# Designing a minibinder against a hypoxanthine phosphoribosyltransferase

A glycine in a helix leaves an opening where a side chain would normally stand, and another protein can come right up to the backbone there. Such a glycine marks our site on hypoxanthine phosphoribosyltransferase from Verrucomicrobiota, a purine salvage enzyme. The binder is a 69-residue helical miniprotein. All structures and binding effects described here are computed, and none comes from an experiment.

Target sequence: MAIFPKQPTIEVDLERILLTNEQIQTRLKELGATITAYYRQRDVNTITLVCITNGSIVFVADLMRYFDMHVRLDSMRISSYLEGTSASRKPQLAADISLDIRNEHVLVLDDILDTGHTLTKVLDVLGGKAPASVEVCVLLDKKERREVPIQANFVGFEIPNAFVVGYGLDFDQKYRNLACIGVLKH

Starting binder: MADSYSSPYLRFEQAMAEVLAGGDDNLDEGAERLRERIRQSPDLSPAYKRFLLNRLESNVELYRASRRR

This is the structural model for those sequences.
């Protein structure tokens, strides 16, 4: 069984590893089976994945290969580029999907759910496109950070209120290429 | 004016949170009231109503699943 080699040059910056790659892959196998069964039970044999970029790229690349069904893949980018006023914290659609999702079953994939504002915006945008259904899957859930009442339908891991990097998650555009998820040193 | 044009999904999420906060004894009545509000909304397309009704059922099922644990 192939595993990623150790990455000591960038792992030295971690205070600790929160989730090893092995733990992540084991969970993704379980999630893939759960999600496949969920859609099969509803007679759905094709889903459209909407990857929230860039943080979910590694997550989606790995998870989607555990789905035993047909998938279409698209992406959406949400940013807070229009900051500067009291309304500056509102998420904005920076790049929309290109596939037509009318009457399609959509699974949104994001790396982390904390406050919920990004996913609320995503669901608002996708709902306007007449999908047959939209469900939400996140790799990490920080429930303590929630500011809106959104829930994910599928969750990889619930995690404490810690600042994490790796497996696509960055700090200052660094550490996305860590094979694990870890907490940065002080 | 800005609040009257706020996202329909945000209004749905707030209404859904109120339904779930009512707890087990009020879930069925609260969910049915929200379904009817969605069905009767004059400003939403049939497709958007279907989207919200599906989100409602998903939230209810997640709530019920959490109670069975």
């Amino acid at each position: 069984m192939a595993i990623f080699p150790k990455q000591p040059t960038i792992e030295v910056d971690l205070e600790r590893i929160l989730l090893t790659n092995e733990q992540i892959q084991t969970r993704l196998k379980e999630l893939g089976a759960t999600i496949t069964a969920y859609y099969r039970q509803r007679d759905v044999n094709t889903i459209t994945l909407v990857c929230i970029t860039n943080g979910s790229i590694v997550f989606v690349a790995d998870l989607m290969r555990y789905f035993d069904m047909h998938v279409r893949l698209d992406s959406m980018r949400i940013s807070s580029y229009l900051e500067g006023t009291s309304a500056s914290r509102k998420p904005q659609l920076a790049a929309d999907i290109s596939l037509d999702i009318r009457n399609e079953h959509v699974l949104v994939l994001d790396d982390i759910l904390d406050t919920g504002h990004t996913l609320t915006k995503v669901l608002d945008v996708l709902g306007g496109k007449a999908p047959a259904s939209v469900e939400v899957c996140v790799l990490l859930d920080k429930k303590e950070r929630r500011e809106v009442p959104i829930q994910a339908n599928f969750v990889g891991f619930e995690i404490p209120n810690a600042f994490v990097v790796g497996y696509g998650l960055d700090f200052d555009q660094k550490y996305r290429n860590l094979a694990c998820i870890g907490v940065l040193k002080h | 004016m800005a609040d009257s044009y706020s996202s329909p999904y945000l209004r749905f999420e707030q209404a859904m949170a109120e339904v779930l906060a009512g707890g087990d004894d009020n879930l069925d009545e609260g969910a049915e009231r929200l379904r009817e509000r969605i069905r009767q909304s004059p400003d939403l397309s049939p497709a958007y109503k279907r989207f919200l009704l599906n989100r409602l059922e998903s939230n209810v099922e997640l709530y019920r699943a959490s109670r069975r644990r």

The glycine is the target's G127, on a helix that also carries T120, L123, D124 and G128. Nearby are a strand bearing V134 and E135 and a loop running from E147 to N153. The binder meets this surface with its first and third helices. Each variant is built on, and compared with, the best design so far, called the reference.

## 1. Position 51

Mutating F to Q at position 51 gives a variant predicted to bind far worse. In the reference, F51 on the binder's third helix rests against the target's L123, G127 and V134. With glutamine, no reliable bound arrangement emerges, probably because a flexible polar amide is a poor substitute for a broad ring on this nonpolar patch.

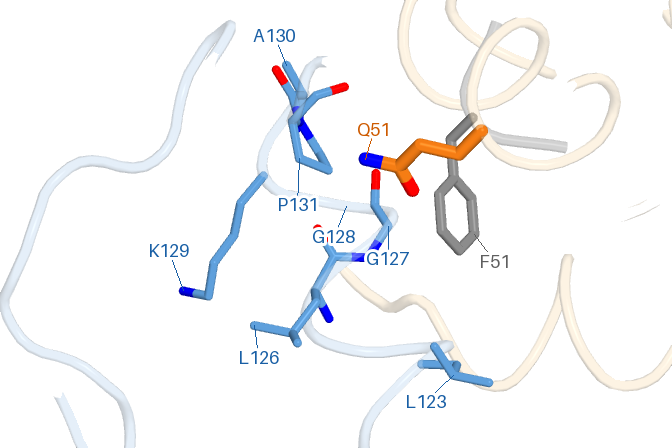
F to Q at position 51, laid onto the reference pose near target L123, G127 and A130, with the old side chain gray, the new one orange and target residues blue. In every panel, a dashed line is a polar contact in that particular model; the text follows the consensus of the predictions, so the two can differ.

## 2. Positions 17, 51 and 59

This variant combines A to S at position 17, F to T at position 51 and N to H at position 59, and predicted binding falls sharply. In the reference, A17 touches the target's P149 and N59 only grazes its Q151. The variant cannot be placed with confidence. Losing the F51 ring is a likely cause, though the mutations are not separated here.

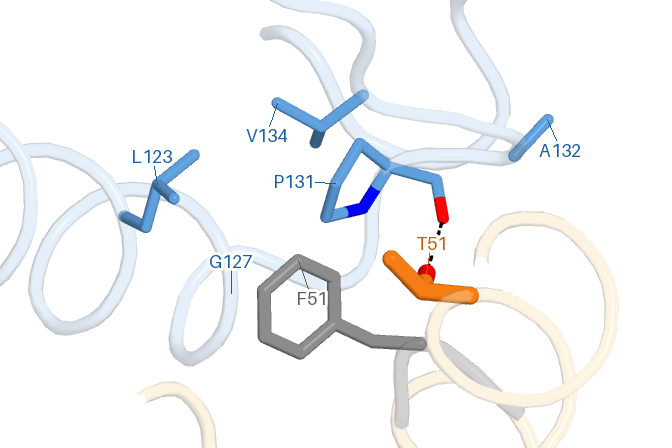
F to T at position 51, with target L123, G127 and V134.

## 3. Positions 10, 48 and 58

With L to D at position 10, Y to L at position 48 and S to D at position 58, the design is predicted to bind much worse. L10 lay against the target's T120, Y48 covered its G127 and G128 while hydrogen bonding to D124, and S58 hydrogen bonded to its E135. No dependable complex appears. Leucine cannot make the tyrosine's bond, and an aspartate could repel E135, so several explanations remain open.

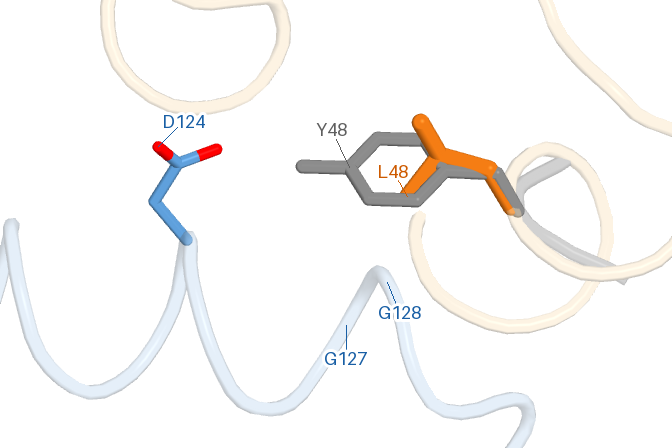
Y to L at position 48, laid onto the reference pose beside target D124, G127 and G128.

## 4. Position 9

Changing Y to H at position 9 is predicted to make binding worse. Y9, on the binder's first helix, spans the target's T120, L123 and D124. Histidine keeps only L123, and the binder's E13 also loses its hydrogen bond to T120. The smaller, more polar ring seems to cover too little of the target helix.

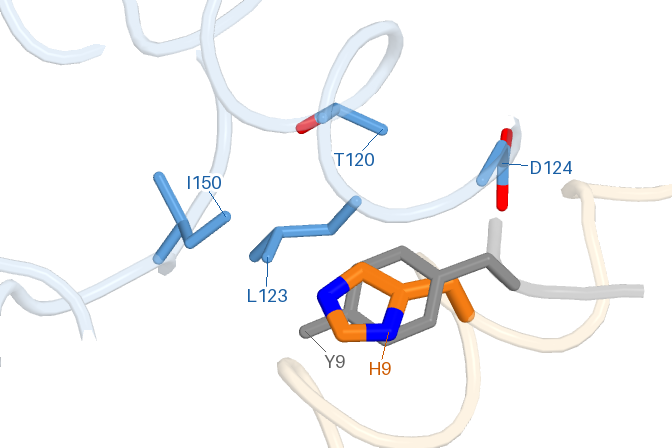
Y to H at position 9, with target T120, L123, D124 and I150.

## 5. Position 20

The mutation L to H at position 20 leaves predicted binding about the same. Leucine in the first helix hardly reaches the target's Q151, whereas histidine hydrogen bonds to it. Meanwhile, the bond from the binder's E13 to target T120 disappears. The two changes may offset each other, or both may be worth little.

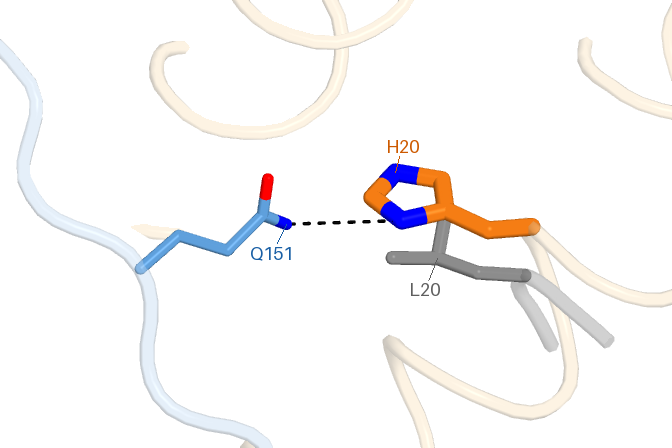
L to H at position 20, beside target Q151.

## 6. Position 58

For S to L at position 58, the prediction shows little change in binding. Leucine trades serine's hydrogen bond with target E135 for contact with N153. The binder's R55 leaves the target's V134 backbone and E135 for the backbone of Q151, which binder L62 now touches too. The binder's N54 loses its bond to target A132. This polar edge apparently allows more than one arrangement.

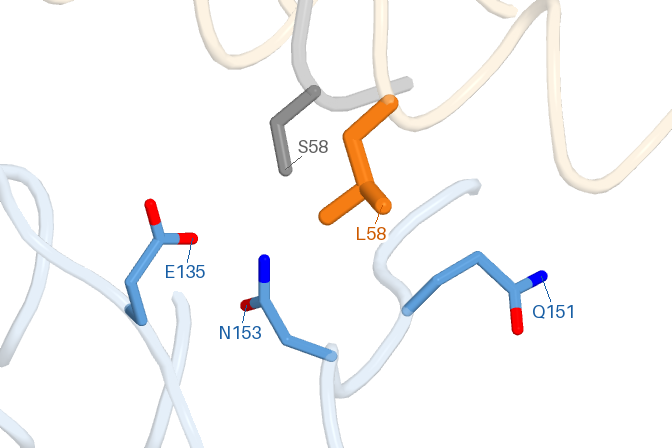
S to L at position 58, with target E135, Q151 and N153.

## 7. Position 7

Swapping S to N at position 7 is predicted to bind about as well as the reference. Either residue, in the loop before the first helix, just brushes the target's D124. The binder's L62 picks up contact with target Q151, to no evident benefit.

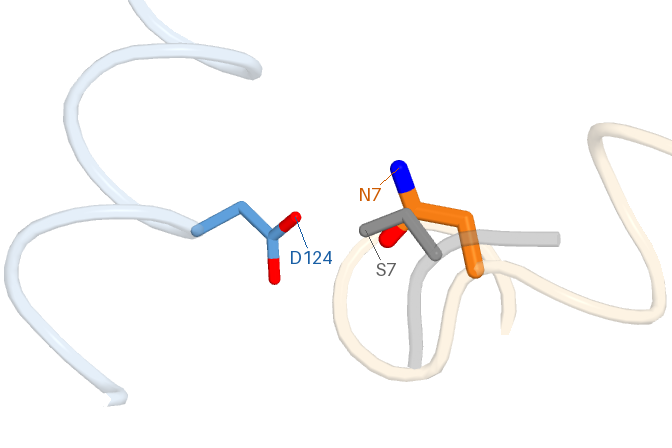
S to N at position 7, near target D124.

## 8. Position 13

Mutating E to L at position 13 gives a variant predicted to bind better. Glutamate touched and hydrogen bonded to the target's T120. Leucine keeps the contact without the bond and extends to P149 and I150, while binder L62 gains target Q151. A hydrocarbon side chain probably suits these largely nonpolar neighbours better than a charge, which is costly to pull from water. This variant becomes the reference.

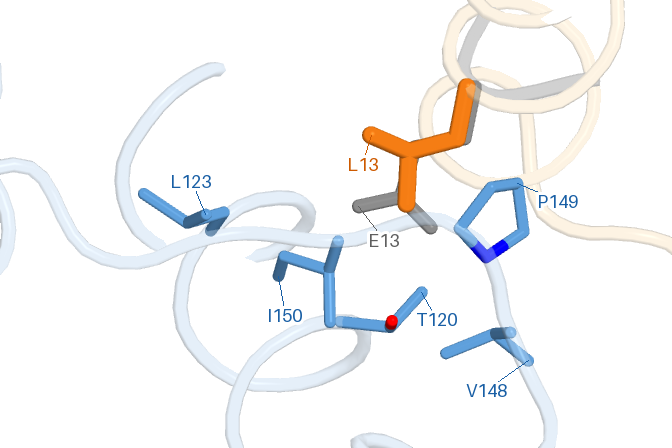
E to L at position 13, among target T120, L123, P149 and I150.

## 9. Position 55

After R to Y at position 55, the design is predicted to bind far worse. The binder's arginine hydrogen bonds to the backbone of target V134 and forms a salt bridge with E135. Tyrosine yields no trustworthy pose. Variant 6 tolerated losing those bonds when arginine found another backbone partner, so its flexible reach may matter as much as its charge.

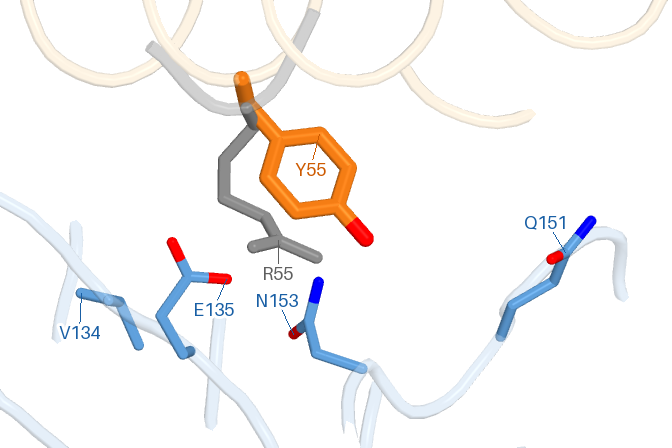
R to Y at position 55, with target V134, E135, Q151 and N153.

## 10. Position 14

The mutation Q to W at position 14 improves predicted binding. Glutamine only skims the target's P149, while tryptophan settles against it. Aromatic faces often pair well with proline rings, which plausibly explains the gain. W14 joins L13 in the reference.

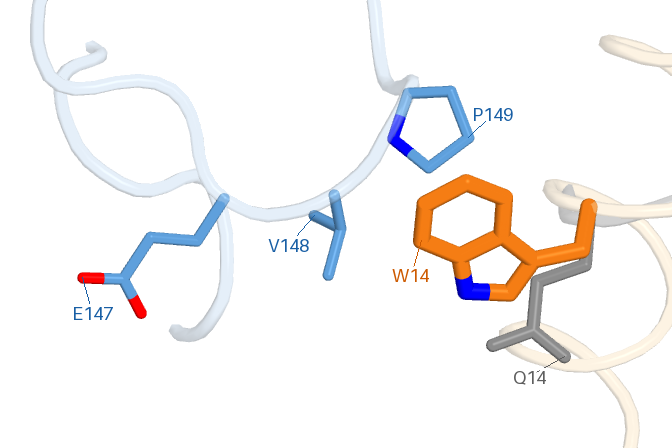
Q to W at position 14, beside target E147, V148 and P149.

## 11. Position 1

With M to P at position 1, predicted binding is essentially unchanged. Neither residue at this tip of the binder keeps lasting contact with the target.

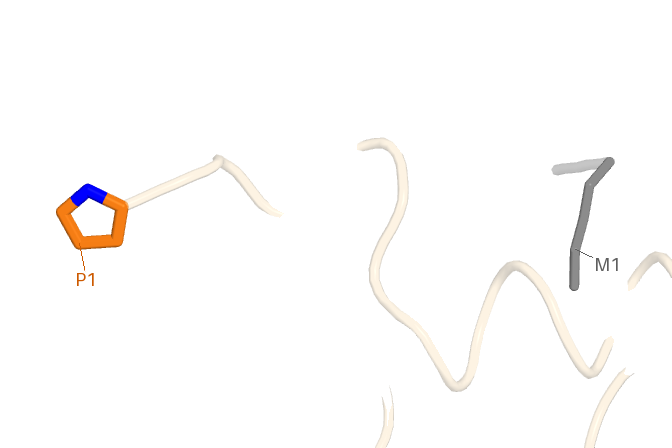
M to P at position 1, with the old binder laid onto the new pose and no target residue close enough to draw.

## 12. Positions 7, 51 and 62

Together, S to N at position 7, F to V at position 51 and L to I at position 62 are predicted to bind much worse. S7 lightly touched the target's T120 and D124, and L62 leaned on its N153. No convincing complex forms. N7 was neutral earlier, and I62 is untested alone. Suspicion falls on V51, which is nonpolar but probably too short to replace the ring across target L123, G127 and V134.

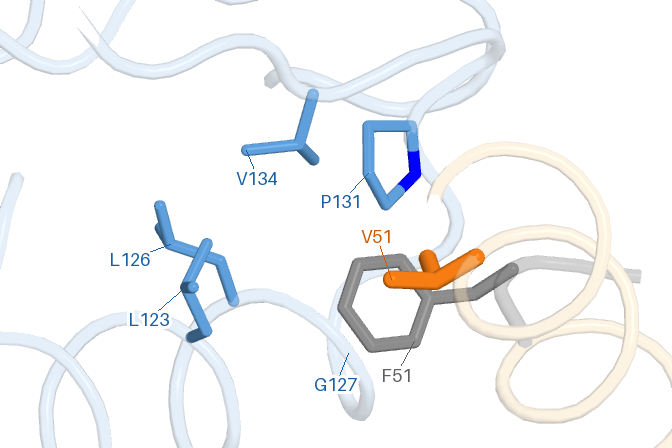
F to V at position 51, with target L123, G127 and V134.

## 13. Position 54

Changing N to S at position 54 makes no real difference to predicted binding. Asparagine hydrogen bonds to the backbone of target A132, whereas the shorter serine only brushes A132 and S133. That bond looks dispensable, and the reference keeps N54.

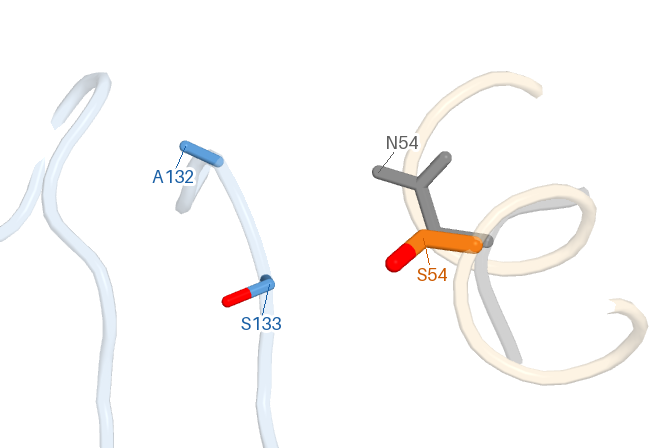
N to S at position 54, near target A132 and S133.

## 14. Positions 47, 55 and 62

A variant with A to R at position 47, R to Y at position 55 and L to M at position 62 is predicted to bind far worse. In the reference, A47 meets the target's A130, R55 holds its V134 and E135, and L62 meets its N153. The variant's placement is uncertain. Y55 alone caused a similar drop, so this says little about the other mutations.

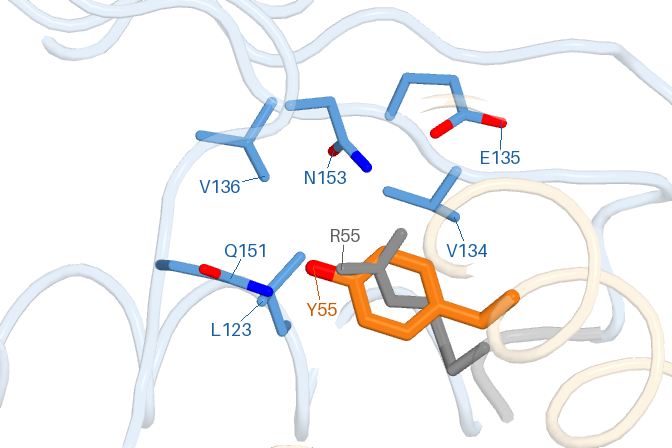
R to Y at position 55, with target V134, E135, Q151 and N153.

## 15. Positions 10, 47 and 62

Combining L to E at position 10, A to G at position 47 and L to M at position 62 gives a design predicted to bind better. E10 keeps leucine's contact with target T120 but loses V148, and G47 has only faint contact with target A130 and G127. M62 reaches the target's Q151 as well as N153, and binder S7 settles onto target D124. These mixed changes do not clearly explain the gain, and no mutation can be credited alone. All three are kept.

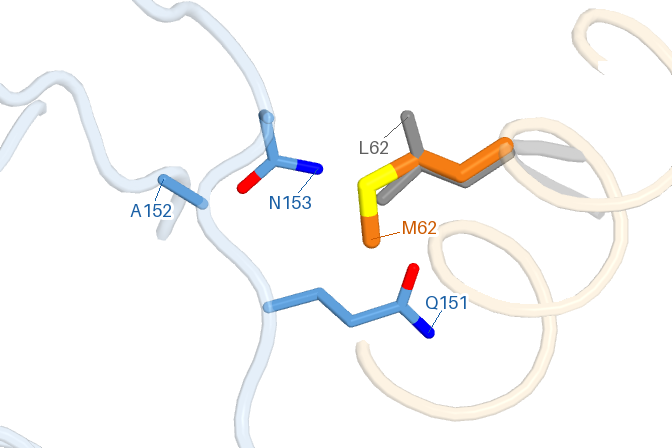
L to M at position 62, with target Q151, A152 and N153.

## What this target wants

The best design is variant 15, carrying E10, L13, W14, G47 and M62. It is predicted to bind far better than the start, with a confidently modelled interface.

Final binder: MADSYSSPYERFLWAMAEVLAGGDDNLDEGAERLRERIRQSPDLSPGYKRFLLNRLESNVEMYRASRRR

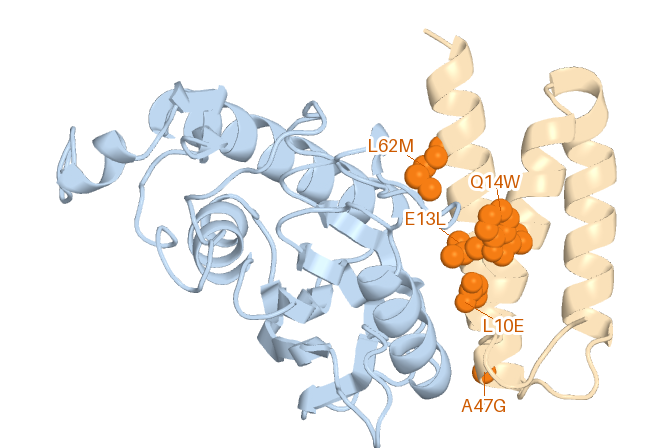
The final complex, with the target pale blue, the binder pale orange and side chains that differ from the start as orange spheres.

The predictions favor aromatic cover for the target's helix. Binder F51 lies across target L123, G127 and V134, and binder Y9 spans T120, L123 and D124. The binder's Y48 covers the glycines and bonds to D124, though it was never changed alone. Around the target's P149, they favor nonpolar bulk, with leucine at binder position 13 and tryptophan at 14.

At the polar edge, they favor arginine at binder position 55, facing the target's V134 backbone and E135. Binder positions 1, 7, 20, 54 and 58 each tolerate the single mutation tried, while E10, G47 and M62 are supported only as a set. The predictions argue against smaller or polar replacements for F51, histidine at 9, tyrosine at 55, and keeping a glutamate at 13 just for its hydrogen bond.